A minibinder against ferrous iron transport protein A

The target is ferrous iron transport protein A from an unclassified Clostridium.

Target sequence: MSIVDLRPGENGYIYNIKCDDKLSKRLLALGCIEGTKVTFKASAPLGDPVIINIRGFDLAIRKKDAKNIHIKEA

Starting binder sequence: GEEEEEDEESLLRKIRRKMRKFEKAYERMEKNGEEDEELDDAYDEILYLFVQVYRAMEKGKVSKRVLEILDKFWQKYIAQD

Predicted structure:
């Protein structure tokens, strides 16, 4: 399952990130690694982009990128 | 609590400025037939605006009208792939 399977307020734990180099490096700089908790916050009205919280940082990412951030349920 | 970026008027001015930056970089890319170096930065700034608008809406500082402006821009230029 991935971030897109979460509903607002739900949490997941990252086990694999398969994003491009730029986004992957940005996530790593935020301390986003295997086992890191991610919270789905909101989406734009048409579902893209989505807003997530990782380690207290809110960020917006494309829906297609959210699909490549794989999580386990809490 | 005295962050000016939370004020609707201030945030709209920032949004319009960042949208113009993106549009100019996009137009240069179209004219030149290759990626524009500033386009990547402008893209990141648009994503961060979504975060800023979301936070401001949670605080009741801006209306969803602001989000709709960003959303229309995102759909027009970015979501199309």
């Amino acid at each position: 399952m991935s971030i897109v399977d979460l509903r607002p307020g739900e949490n997941g734990y990252i086990y694999n990130i398969k994003c491009d180099d730029k986004l992957s490096k940005r996530l790593l700089a935020l301390g986003c690694i295997e086992g890191t908790k991610v919270t789905f916050k909101a989406s734009a009205p048409l579902g893209d982009p989505v807003i997530i919280n990782i380690r207290g940082f809110d960020l917006a990412i494309r829906k297609k990128d959210a699909k490549n951030i794989h999580i386990k349920e809490a | 609590g005295e962050e000016e970026e939370e004020d609707e008027e201030s945030l709209l001015r920032k949004i319009r400025r960042k949208m113009r930056k993106f549009e100019k970089a996009y137009e240069r890319m179209e004219k030149n037939g290759e990626e524009d170096e500033e386009l990547d930065d402008a893209y990141d700034e648009i994503l961060y605006l979504f975060v800023q608008v979301y936070r401001a809406m949670e605080k009741g500082k801006v209306s969803k009208r602001v989000l709709e402006i960003l959303d229309k821009f995102w759909q027009k230029y970015i979501a199309q792939d």

All structures and binding outcomes here are computed predictions, not laboratory measurements.

The first variant carries F50→S in binder helix 2, with L67→F and D71→E in helix 3. In the starting sequence, which serves as parent, F50 rests on target P49, and L67 and D71 on target P45. With these mutations, the binder is predicted to bind more loosely. F67 reaches target S43, A44 and I51, and E71 hydrogen-bonds to the backbone of L46 and G47, but S50 only grazes P49. Lost nonpolar cover on that proline may outweigh the gains.

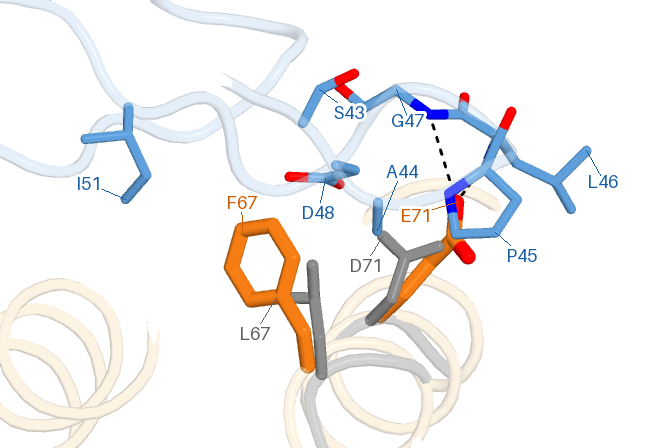
D71→E and L67→F by target S43 to D48 and I51, with the old binder laid onto the new pose, old side chains gray, new ones orange and target residues blue. Each close-up shows one of several predicted models, with close polar atoms joined by dashes; the text follows the consensus of the predictions, so the two can differ.

The next variant combines D44→N, F50→M, V51→R and A79→Y. Binder D44 forms a salt bridge with target K22, F50 covers P49, V51 lies against D58, L59 and A60, and A79 brushes D48. The predicted effect on binding is strongly negative, and no reliable pose emerges. A long, charged arginine may fit poorly at the valine's site, though no single mutation is isolated.

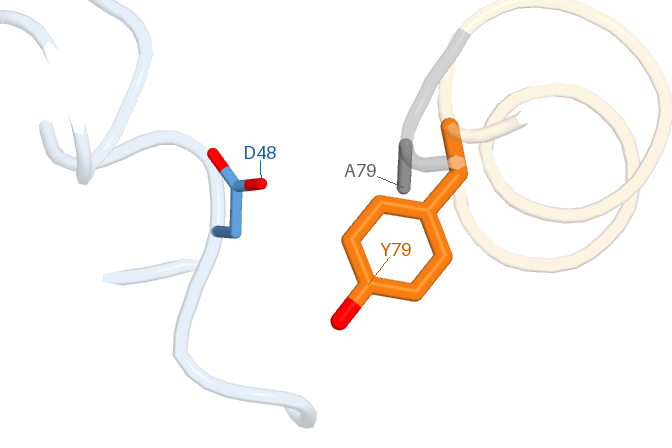
A79→Y near target D48, with the variant laid onto the parent's pose.

D40→S, L47→A, W74→Y and D81→F come next. Binder D40 pairs with target K22, L47 packs against P49 and A60, and D81 skims K64. W74 lies across D48, P49 and R62, hydrogen-bonding to the D48 backbone. This variant is predicted to bind far more weakly than the parent sequence. Y74 still holds D48 and P49 but leaves R62, S40 and A47 hardly reach the target, and F81 finds no steady partner. Shortening the side chains probably costs both a salt bridge and nonpolar packing.

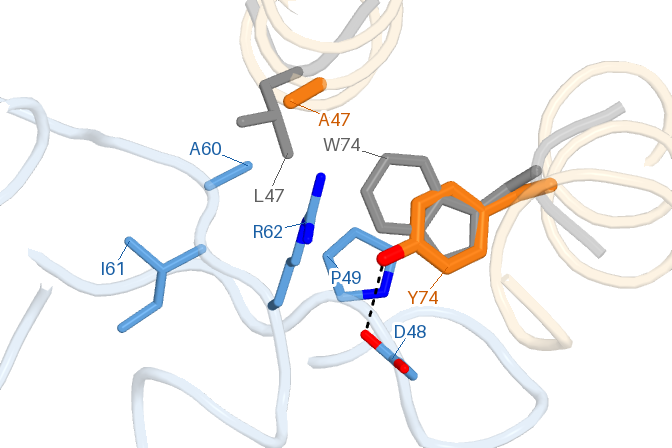
W74→Y and L47→A with target D48, P49, A60, I61 and R62.

F50→D, V51→F and Q75→E alter the binder residues touching target P49, the D58–A60 strand and L46, respectively. The modelled interaction is severely undermined, and the binder cannot be placed with confidence. Aspartate plausibly puts charge on a nonpolar surface, while phenylalanine may crowd the strand.

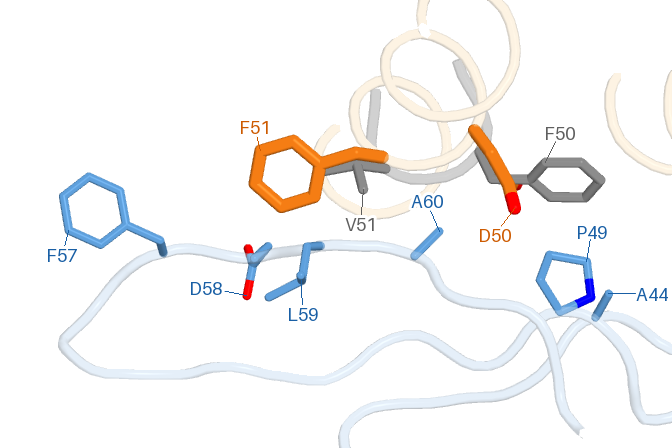
F50→D and V51→F near target P49 and F57 to A60, with the variant laid onto the parent's pose.

L47→F, V51→F, Y54→D and R55→Y all fall along binder helix 2. L47 and V51 meet at target A60, Y54 lies on K41, A42 and I51, and R55 forms a salt bridge with D58. So altered, the binder is expected to bind much more loosely, with no dependable pose. Added bulk over A60, the missing ring at 54 and the loss of positive charge at 55 could all contribute.

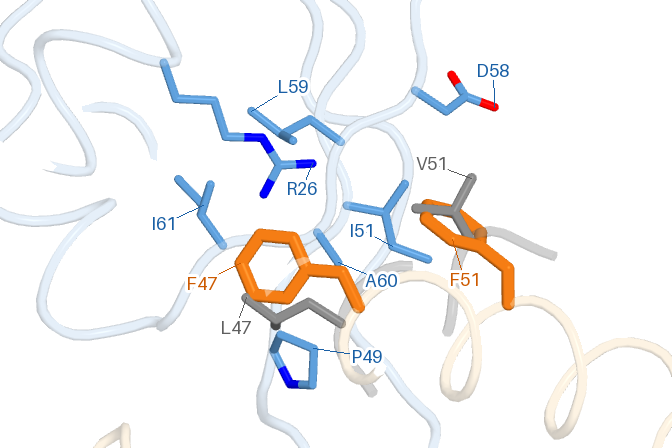
L47→F and V51→F near target P49, I51 and D58 to I61.

In binder helix 3, D71→L, W74→T and Q75→I replace the residues touching target P45, the D48, P49 and R62 group, and L46, respectively. The computed effect on binding is sharply negative, and the pose is uncertain. These side chains offer few polar groups to the target loop, and threonine probably cannot span the surface that tryptophan covers.

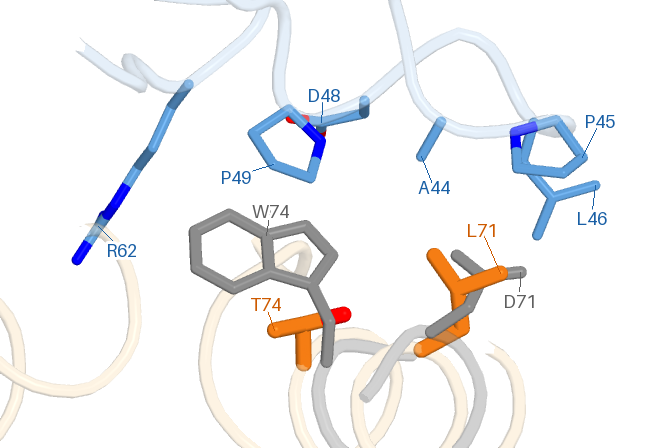
D71→L and W74→T near target P45, L46, D48, P49 and R62.

Another variant joins D44→F, L47→F and W74→K, at binder positions that face target K22, P49 with A60, and D48 with P49 and R62. Its predicted binding is far weaker than the parent's, again without a trustworthy pose. Lysine may be repelled by R62, and a ring at 47 may be too bulky.

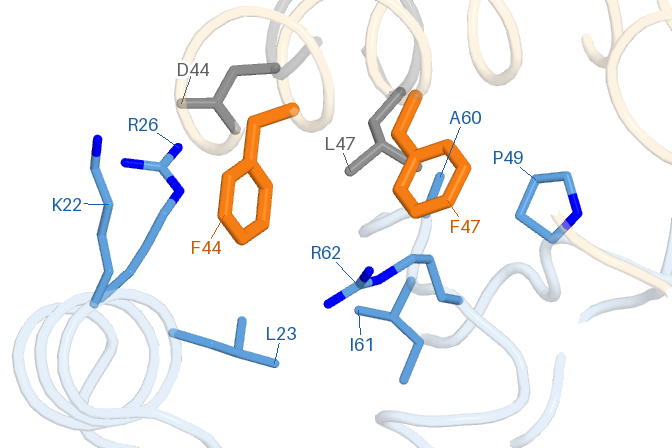
L47→F and D44→F near target K22, R26, P49, A60 and R62.

E6→L, D44→Y and Y54→W follow. Binder E6, in helix 1, has no steady target contact, D44 pairs with target K22, and Y54 covers K41, A42 and I51. With these mutations the modelled interaction is reinforced, and the variant becomes the parent sequence. Y44 gives up the salt bridge and packs against target R26, while W54 keeps the tyrosine's partners and adds D58. L6 remains off the interface. Broader aromatic packing is the likely gain, though the two rings cannot be credited separately.

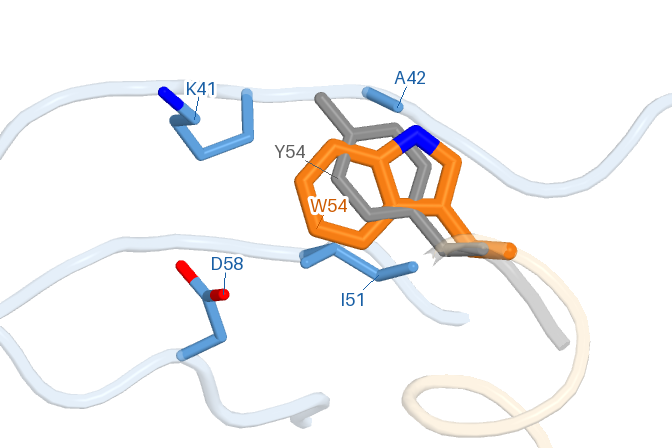
Y54→W with target K41, A42, I51 and D58.

Y43→F, R55→N and A79→L are made in this parent, where binder Y43 now only grazes target R62 and D65, R55 pairs with D58, and A79 brushes D48. The resulting binder is predicted to hold the target more loosely. F43 packs against R62 and L79 against D48, but N55 scarcely reaches D58, and W54 loses touch with it too. The missing salt bridge probably costs more than the new packing returns.

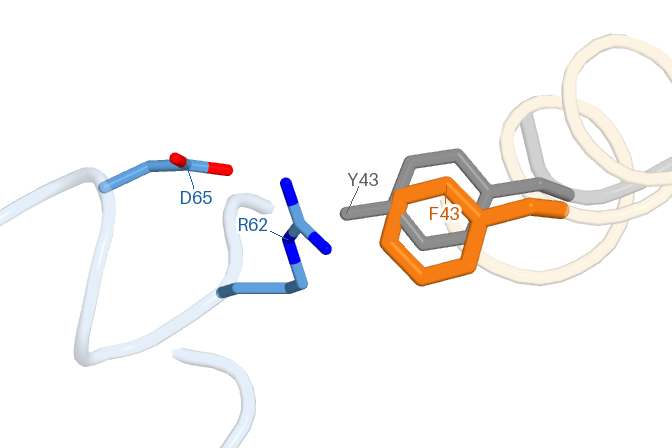
Y43→F with target R62 and D65.

L67→F, D71→S and I78→V lie in binder helix 3. L67 touches target P45, D71 touches P45 and L46, and I78 lightly meets R62. The predicted effect on binding is positive, and this variant is the new parent. F67 covers A44 as well as P45, S71 keeps the aspartate's partners, V78 settles against R62, and binder E68 gains P45. Smaller side chains may let the helix sit closer to the loop. F67 also appeared in the first variant, so it does not ensure a gain by itself.

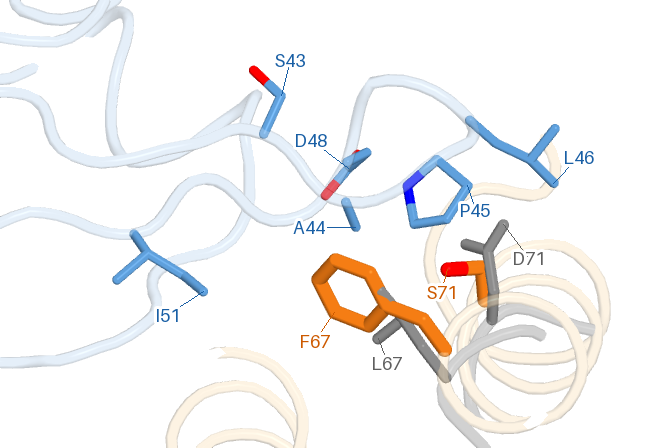
D71→S and L67→F with target S43 to L46, D48 and I51.

The next variant has Y44→F, W74→Y and Q75→E. Binder Y44 lies on target R26, Q75 lies on L46, and W74 hydrogen-bonds to D48 while covering P49 and R62. It is predicted to bind more weakly than the parent sequence. The new residues keep these contacts, and F44 adds L23, but binder W54 loses D58, and E68 and S71 lose P45. The local contacts explain little, although a shift of the whole binder may be involved.

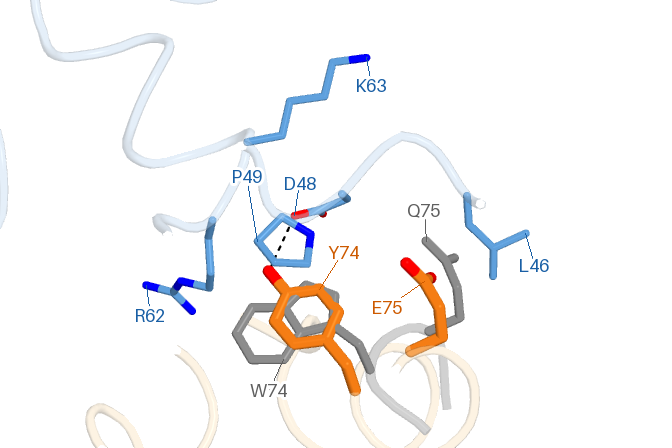
W74→Y and Q75→E with target L46, D48, P49, R62 and K63.

G1→S, D36→S and D81→Q in the binder's loops and termini accompany K64→L in helix 3. None of the old residues touches the target steadily. Once they are replaced, the binder is predicted to bind more tightly, and this sequence becomes the parent. L64 just brushes target P45, the other three stay clear, and binder V78 loses its packing on R62. The contacts do not account for the gain.

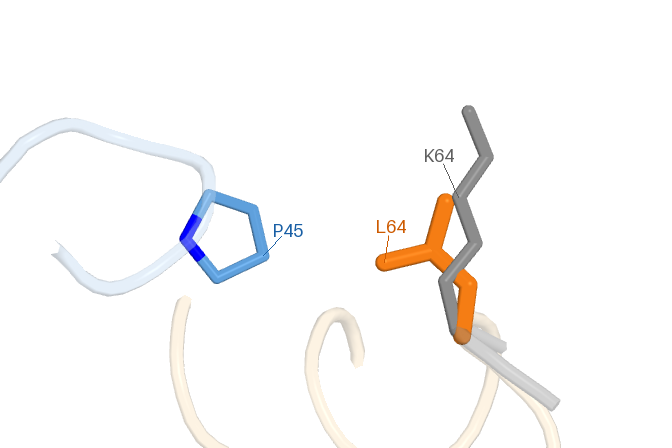
K64→L near target P45.

Y43→W, Y44→D and W74→D change binder residues that graze target R62 and D65, pack against R26, and span D48, P49 and R62, respectively. The computed effect on binding is about neutral, and the parent is kept. W43 packs against R62, D44 regains the K22 salt bridge, and D74 pairs with R62, although close to the like charge of D48. Binder S71 and Q75 add hydrogen bonds to the target loop. These new contacts appear to offset the lost aromatic packing.

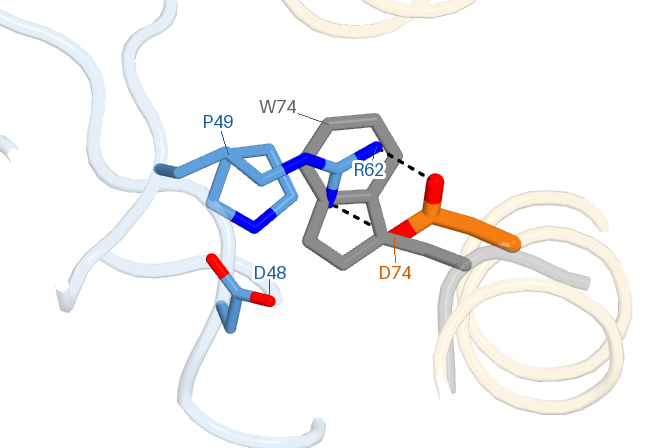
W74→D with target D48, P49 and R62.

Y44→R, F50→I, L64→F and E68→R are tried together. Binder Y44 rests on target R26, F50 rests on A44 and P49, and E68 and, lightly, L64 meet P45. Predicted binding is far weaker than for the parent sequence. R44 sits beside the positive R26, I50 keeps P49 but trades A44 for A60, and F64 packs against P45 as R68 draws away. Charge repulsion and the missing ring at 50 are plausible causes.

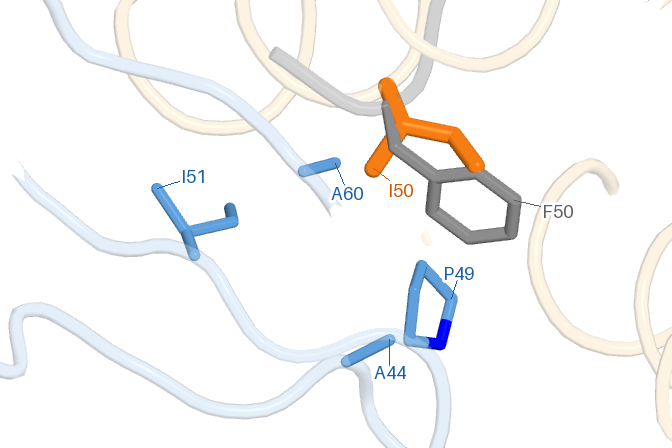
F50→I with target A44, P49, I51 and A60.

Y44→E, L47→V and R55→K affect binder helix 2, where Y44 meets target R26, L47 covers P49, A60 and I61, and R55 pairs with D58. The modelled interaction is undermined. K55 preserves the salt bridge, but E44 has no steady partner, V47 reaches only A60, and binder V51 loses that alanine. Valine seems too short to fill the leucine's place.

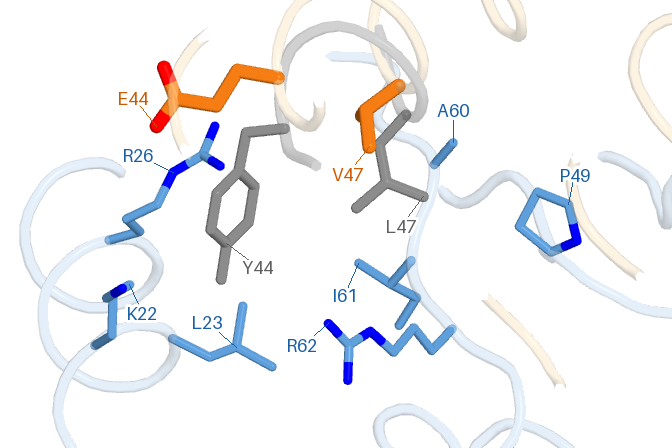
L47→V and Y44→E near target K22, R26, P49, A60 and I61.

Y44→D, F67→W and Q75→W replace the binder residues lying on target R26, on A44 and P45, and on L46. This binder is expected to bind more loosely. D44 pairs with K22, W67 adds I51 and W75 keeps L46, but binder E68 loses P45 and S71 loses L46. Since D44 also occurs in the neutral variant, suspicion falls on the bulky tryptophans, which may displace helix 3 on the loop.

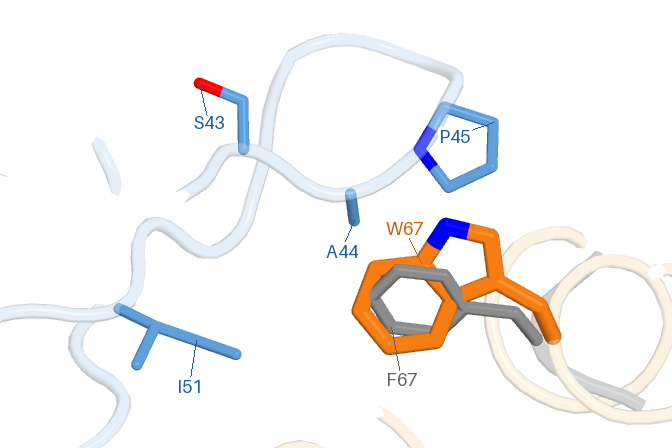
F67→W with target S43, A44, P45 and I51.

Y43→F, L47→V and A79→L alter the binder's light contact with target R62 and D65, its packing on P49, A60 and I61, and its slight touch on D48. The predicted effect on binding is strongly negative. F43 barely meets R62 and L79 packs against D48, while V47 again reaches only A60 and V51 again loses it. The repeated pattern suggests that leucine at 47 helps to seat its neighbor as well.

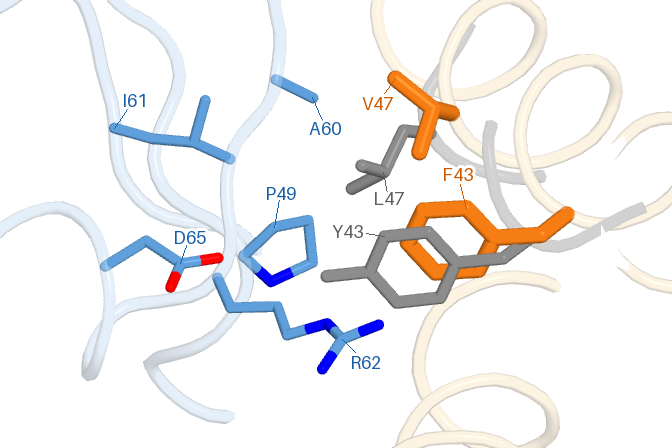
L47→V and Y43→F with target P49, A60, I61, R62 and D65.

The best design carries G1→S, E6→L, D36→S, D44→Y, Y54→W, K64→L, L67→F, D71→S, I78→V and D81→Q. It has a confidently modelled interface and is predicted to bind far better than the starting binder.

Final binder sequence: SEEEELDEESLLRKIRRKMRKFEKAYERMEKNGEESEELDDAYYEILYLFVQVWRAMEKGKVSLRVFEILSKFWQKYVAQQ

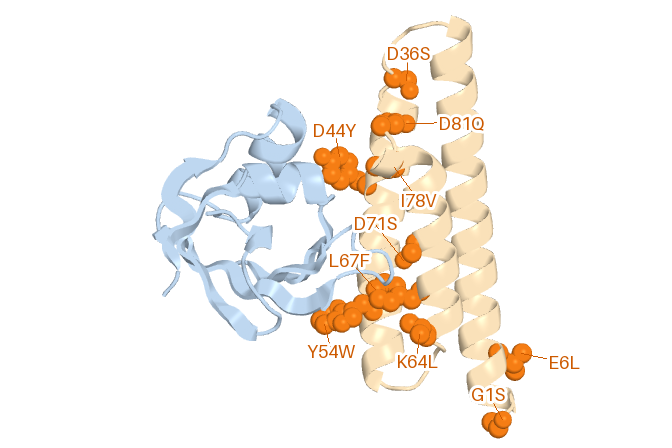
The final complex, with the target pale blue, the binder pale orange and side chains that differ from the start as orange spheres.

The predictions favor a nonpolar core on binder helix 2, fitted to target P49 and the D58–I61 strand: leucine at 47, a compact valine at 51 and phenylalanine at 50. Every variant that alters one of these is predicted to bind less well, though always alongside other mutations. Around the core, the models favor tryptophan at 54 over target K41, A42 and I51, a positive side chain at 55 for D58, and tyrosine at 44 against R26. Aspartate at 44, paired with K22, can be tolerated.

On binder helix 3, the predictions favor phenylalanine at 67, a small serine at 71 and glutamine at 75 along the target's A44–L46 loop. Tryptophan at 74 suits D48, P49 and R62, although aspartate can stand in when other contacts compensate. The changes to avoid are shrinking or enlarging L47, putting bulk at 51, making 50 polar, removing the charge at 55, and placing positive side chains opposite target R26 or R62.